# Nanobody mutations at the surface of a CID domain-containing protein

The target was a CID domain-containing protein from Bilateria, possibly represented by a single domain. Its site was a largely helical surface bordered by loops.

Target sequence: MEAVNAFNQELFSLMEMKPPISRAKMILITKAAIKAIKLYKHVVQIVEKFIKKCKPEYKIPGLYVIDSIVRQSRHQFGTDKDVFGPRFCKNITATFQYLYLCPSEDKV

Starting binder, a 123-residue nanobody: QVQLVESGGGLVQAGGSLRLSCTASGRNSRFDLAAWFRQAPGKERDRVSAILVSVELIWYHDSVKGRFTISRDNAKNTVYLQMNSLKPEDTAVYYCAALILSSSDPFKPHTYWGQGTQVTVSS

Modelled complex:
């Protein structure tokens, strides 16, 4: 539980920062998630809560947190042993409902 | 500089199929998130489907679920939208959008949009 609380604090501290979020910060969040792997279901739930509650400017950073955790888990444990990817998939529809790409100002 | 090149649109009878493609043309470009949007005349641009590429987490709008399939070819840096059982209400300009993370600034991602491809479904 201490590792999960540390992960929660690290993730939610993003809301004290302005994007773009530094690579160093993303590495710290990812390491904290991996350290809490025994409670991976809580880690995933915390990320889903963050994406639901955060201001729009943090939705894309939240997506990159998912990406970073799953990529590191697959690198470290192998794709067939990664527990985070399958767990994120269980609620992916709800998670994507809170994500949005930039409004329709098409910029290119 | 990355450019998205869309293809595969056209005119099709109701019940038919089309496959849209979206290819990033820049070297070493890697999609982090790819999405399809569509816009019918006089309407807001609407989300159709999205994929978080590295882990293949996929989303579909309810109006297309079961009929449309998003996929990625990693070797070609291309995202596809397979559209089956097309209906007249699917008529729209379809846009590919991509979020591409720069290797030199990994947490300031760039959003890119294609120019759009017309899909027209006749009854």
């Amino acid at each position: 539980m201490e590792a999960v609380n540390a992960f929660n604090q690290e993730l939610f501290s993003l809301m004290e920062m302005k994007p773009p979020i530094s690579r160093a910060k993303m590495i710290l969040i990812t390491k904290a998630a991996i350290k809490a792997i025994k409670l991976y279901k809580h880690v995933v739930q915390i990320v889903e809560k963050f994406i639901k509650k955060c201001k729009p400017e943090y939705k894309i950073p939240g997506l990159y947190v998912i990406d970073s955790i799953v990529r590191q888990s697959r690198h470290q444990f192998g794709t067939d042993k990664d527990v985070f990817g399958p767990r994120f998939c269980k609620n992916i529809t709800a998670t994507f409902q809170y994500l949005y790409l930039c409004p329709s100002e098409d910029k290119v | 500089q990355v450019q998205l090149v869309e293809s595969g649109g056209g005119l099709v009878q109701a019940g038919g199929s089309l496959r849209l493609s979206c290819t990033a043309s820049g070297r070493n470009s890697r999609f982090d998130l790819a999405a399809w949007f569509r816009q019918a005349p006089g309407k807001e641009r609407d989300r159709v489907s999205a994929i978080l590429v590295s882990v293949e987490l996929i989303w579909y709008h309810d109006s297309v679920k079961g009929r449309f399939t998003i996929s990625r070819d990693n070797a070609k840096n291309t995202v596809y939208l397979q559209m089956n059982s097309l209906k007249p209400e699917d008529t729209a300009v379809y846009y590919c959008a991509a979020l591409i993370l720069s290797s030199s600034d990994p947490f300031k991602p760039h959003t890119y949009w294609g120019q759009g491809t017309q899909v027209t479904v006749s009854s």

All structures and binding outcomes came from computation, and none was measured. Numbering ran sequentially along each chain rather than following an antibody scheme. Each candidate carried one binder mutation and was compared with the best design so far, initially the starting nanobody, which could not be placed confidently on the target.

## The CDR3 and CDR2 loops

Our model suggested that F107L, in CDR3, did not appreciably affect recognition of the target. The leucine only grazed target E57, and the phenylalanine had no reliable contacts for comparison. It was not kept.

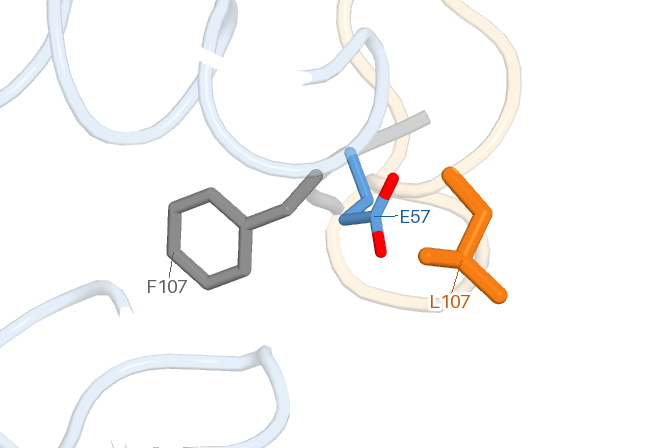
F107L near target E57, with the old binder overlaid on the new pose (old side chain gray, new one orange, target residues blue). Throughout, dashed lines are the polar contacts of just the one model drawn; the text follows the consensus of the predictions, so the two can differ.

When P109A was introduced in CDR3, the predicted verdict was little change. Alanine freed the backbone from the proline ring, but the pose remained uncertain, and proline stayed.

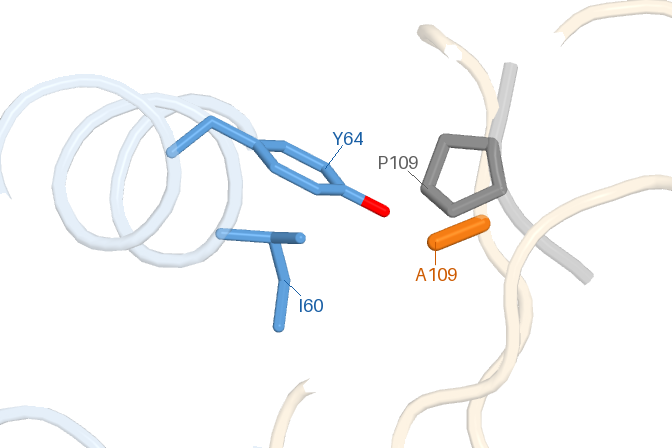
P109A with target I60 and Y64.

With F107Y, predicted binding stayed about where it was. Adding a hydroxyl to the ring produced no dependable pose, and the mutation was set aside.

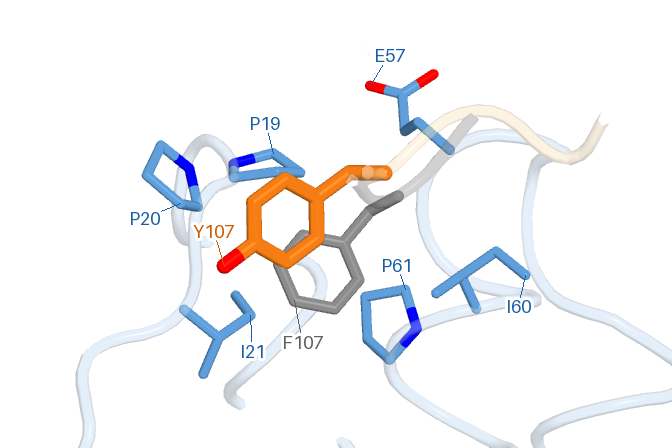
F107Y with target P19, P20, I21, E57, I60 and P61, the old binder overlaid on the new pose.

L52N, in CDR2, moved predicted binding downward and was dropped. A polar amide replaced a hydrophobic side chain, but with neither design confidently placed, contacts could not explain the decline.

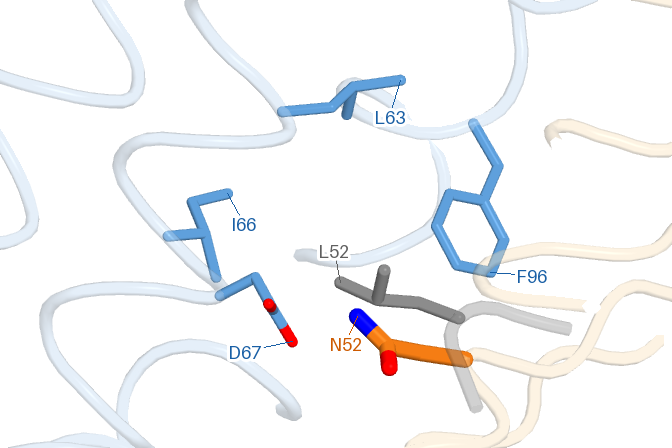
L52N with target L63, I66, D67 and F96.

For S54D, also in CDR2, predicted binding was roughly steady. The aspartate formed a salt bridge with target R71 but lay near the like charge of target D67, so attraction and repulsion may have cancelled. Serine remained.

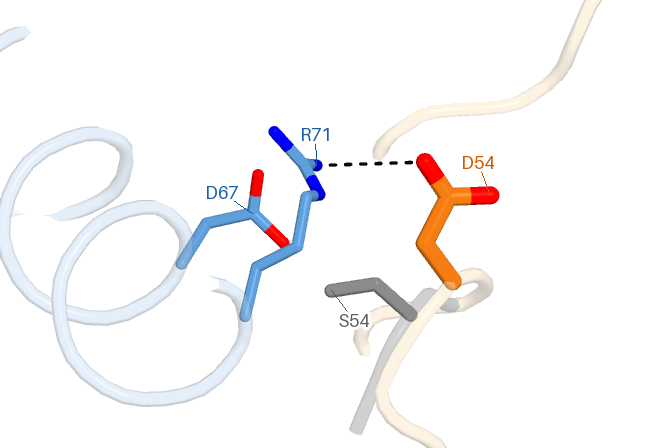
S54D with target D67 and R71.

Our model suggested that I58P, in the same loop, made little difference to recognition. The proline merely brushed target C89 and was not adopted.

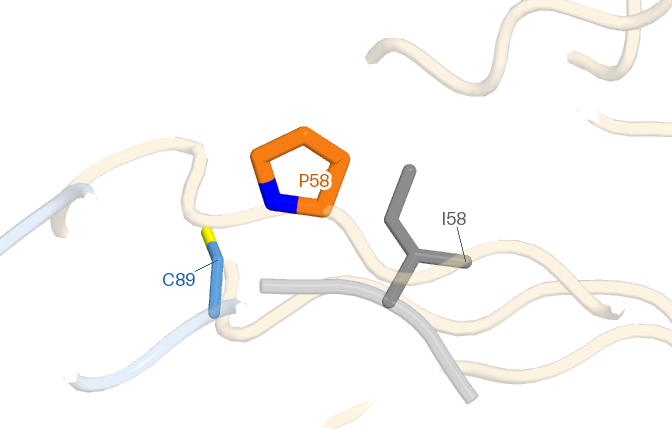
I58P with target C89.

## CDR1 and CDR2 at the target helices

Introducing D32L in CDR1 brought a predicted improvement, and this candidate became the best design so far. Where the aspartate had no reliable placement, leucine packed against target Y64. Exchanging a charge, which is costly to bury, for a hydrophobic group probably helped the binder settle on this surface.

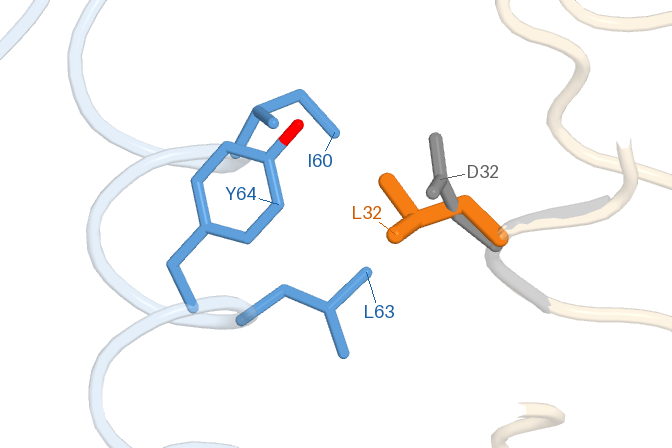
D32L with target I60, L63 and Y64, the old binder overlaid on the new pose.

When it came to L52H, predicted binding got worse. The CDR2 leucine had rested against target L63 and I66, whereas histidine left the pose uncertain again. Like asparagine, it was probably too polar for these aliphatic partners, and leucine was retained.

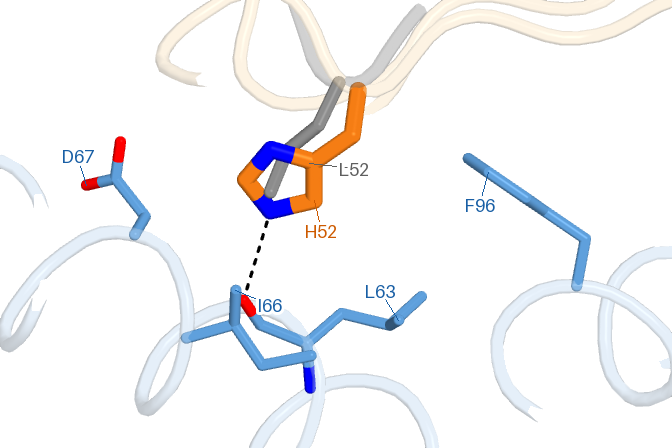
L52H with target L63, I66, D67 and F96.

W59T, in CDR2, shifted predicted binding in no clear direction. Tryptophan had only skimmed target I92, while threonine hydrogen-bonded to target T93 and packed on F96. Binder L33, F37 and A50 also gained packing against target L63, Y100 and F96, respectively. The added contacts brought no evident benefit, and tryptophan stayed.

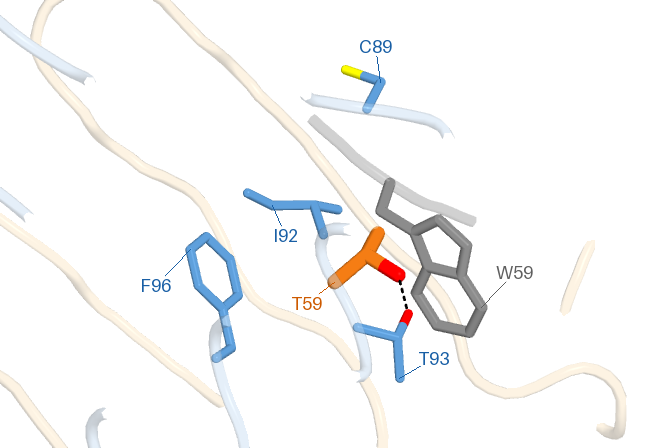
W59T with target C89, I92, T93 and F96.

## CDR3 and the neighbouring CDR1 loop

For P109G, predicted binding was higher, and the mutation was carried forward with D32L. Both proline and glycine made only glancing contact with target I60, but binder A50 now packed on target F96, binder L101 met target I60, and the backbone of binder P106 hydrogen-bonded to target Y64. Glycine's backbone freedom may have let CDR3 seat better. The neutral alanine result predated D32L, so the two replacements were not directly comparable.

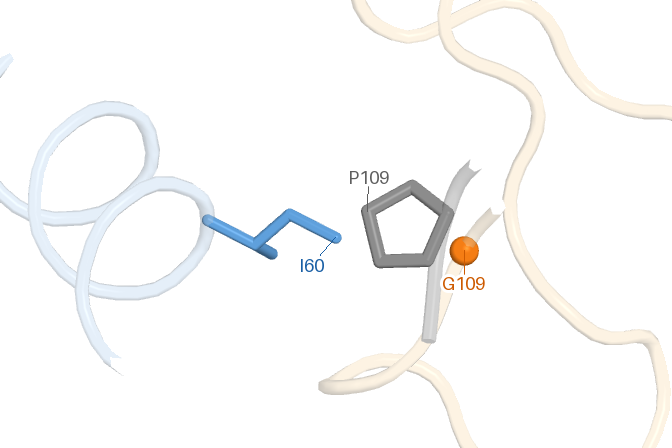
P109G with target I60.

Our model suggested that T111M, in CDR3, hindered recognition. Threonine had packed against target L101, but the longer, more flexible methionine found no stable partner, and binder L32 lost contact with target I60. The candidate was discarded.

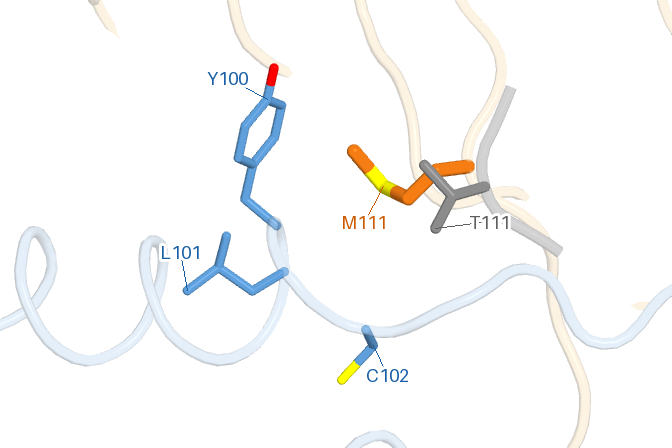
T111M with target Y100, L101 and C102.

With L33N introduced in CDR1, the predicted verdict was impairment. Leucine had lain against target F96, L99 and L101; asparagine instead touched target L63 and hydrogen-bonded to Y100. Binder L52 gained packing on target D67, but binder V55 lost it, and binder L32 and L101 both left target I60. The hydrogen bond apparently could not repay the lost hydrophobic packing, so leucine remained.

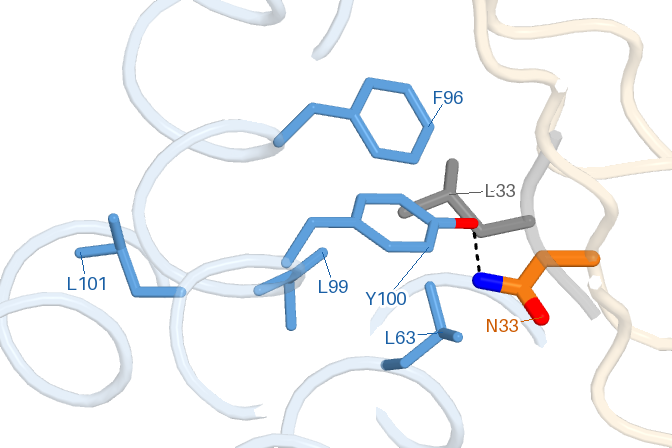
L33N with target L63, F96, L99, Y100 and L101.

As for L101Y in the binder's CDR3, predicted binding weakened. Leucine had packed on target I60, whereas tyrosine scarcely reached target Y64. Although binder L33 gained target L63, binder L32, V55 and F107 lost their packing on target I60, D67 and P20, respectively. The ring was perhaps too bulky here and was not kept.

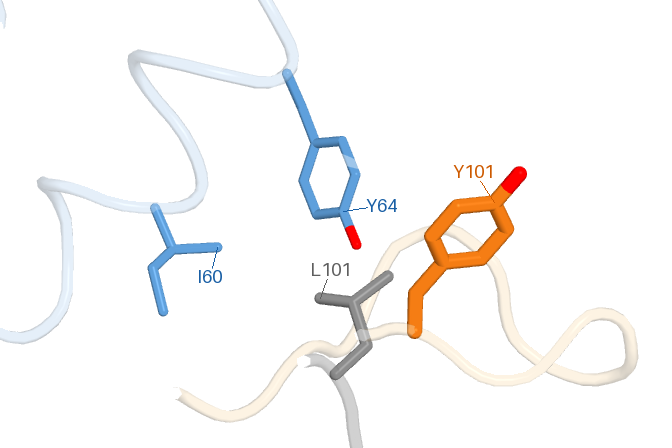
Binder L101Y with target I60 and Y64.

T111Y sent predicted binding downward and was also dropped. Tyrosine packed on target P103 in place of threonine's contact with target L101, and the pose shifted, separating binder L32 from target I60 and binder V55 from target D67 and R71. Together with methionine, this suggested that position 111 suited a compact side chain.

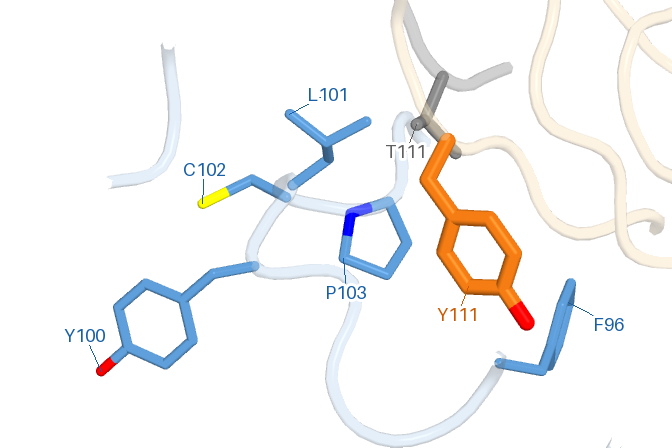
T111Y with target F96, Y100, L101, C102 and P103.

## Binder positions 107 and 52

For F107L, now tested alongside D32L/P109G, predicted binding was far lower. Phenylalanine had nestled against target P20, I21, P61 and Y64, but leucine met target R23 and M26 in a shifted pose. Binder L32 traded target I60 for D67, binder L33 gained target L63, and binder V55 lost target D67 and R71. Binder R30 also approached the like charge of target R71.

The ring appeared to anchor the pose, and phenylalanine stayed. The same mutation had probably been neutral earlier because there was no settled interface to disrupt.

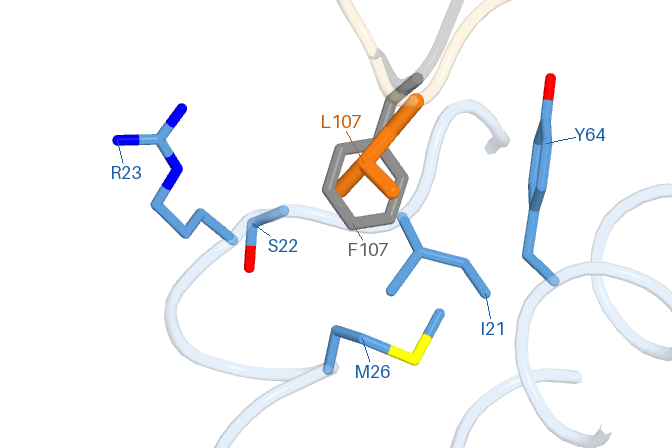
F107L with target I21, S22, R23, M26 and Y64, the old binder overlaid on the new pose.

Our model suggested that F107W enhanced recognition, and it was added to the best design so far. Tryptophan kept phenylalanine's partners, target P20, I21, P61 and Y64. Flat aromatic faces pack well against proline and tyrosine rings, and the broader indole may have covered them more fully.

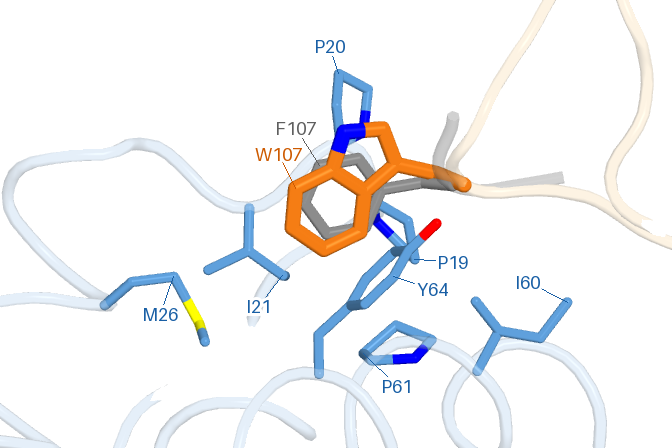
F107W with target P19, P20, I21, M26, I60, P61 and Y64.

Introducing L52T in CDR2 impaired predicted binding. Leucine's packing on target I66 gave way to a faint touch on target I92. Binder H110 gained a hydrogen bond to the backbone of target E105, but binder S54 lost its backbone hydrogen bond to target R71. Threonine was the third more polar residue to fare worse here, and leucine was kept.

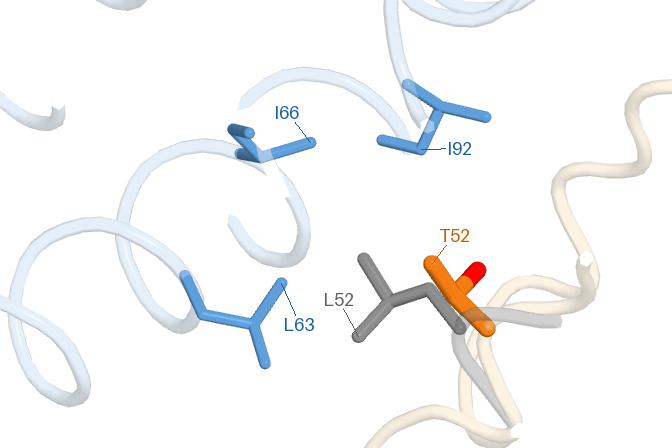
L52T with target L63, I66 and I92.

## The interface as a whole

The best design overall was D32L/F107W/P109G. Its predicted binding was far better than that of the starting nanobody, although the modelled interface was only moderately confident.

Final sequence: QVQLVESGGGLVQAGGSLRLSCTASGRNSRFLLAAWFRQAPGKERDRVSAILVSVELIWYHDSVKGRFTISRDNAKNTVYLQMNSLKPEDTAVYYCAALILSSSDPWKGHTYWGQGTQVTVSS

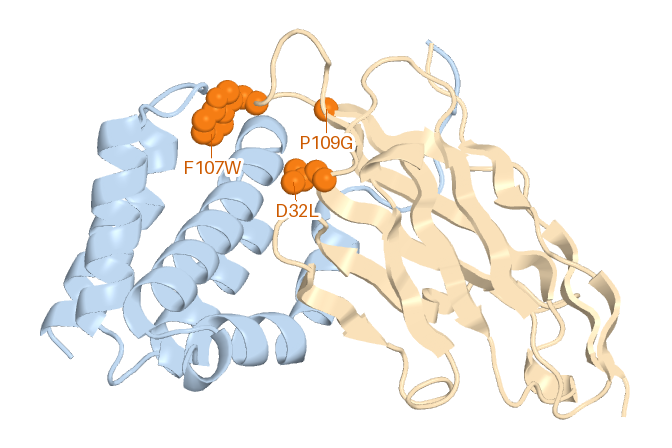
The final complex, with the target pale blue, the binder pale orange and side chains that differ from the start as orange spheres.

The predictions favored hydrophobic side chains against the target helices. In the final model, binder L32 lay on target I60, L63 and Y64, binder L33 on target L99, binder L52 on target I66, and binder L101 on target I60. In CDR3 they favored a broad aromatic at 107 against target P20, I21, P61 and Y64, and a flexible glycine at 109. Threonine suited binder position 111, where it packed on target L101 and hydrogen-bonded to the backbone of target Y100.

Binder S54 and V55 added contacts along the target stretch from D67 to R74, while framework R45, R47 and W113 reached the stretch from T93 to P103. Of these, only S54 was varied, so their importance remained uncertain.

The predictions argued against aspartate at binder position 32, polar replacements at 33 and 52, bulkier residues at 101 and 111, and loss of the ring at 107 once the pose had settled. They favored preserving the hydrophobic packing over adding isolated polar contacts, which brought no predicted gain when they cost packing or placed like charges together.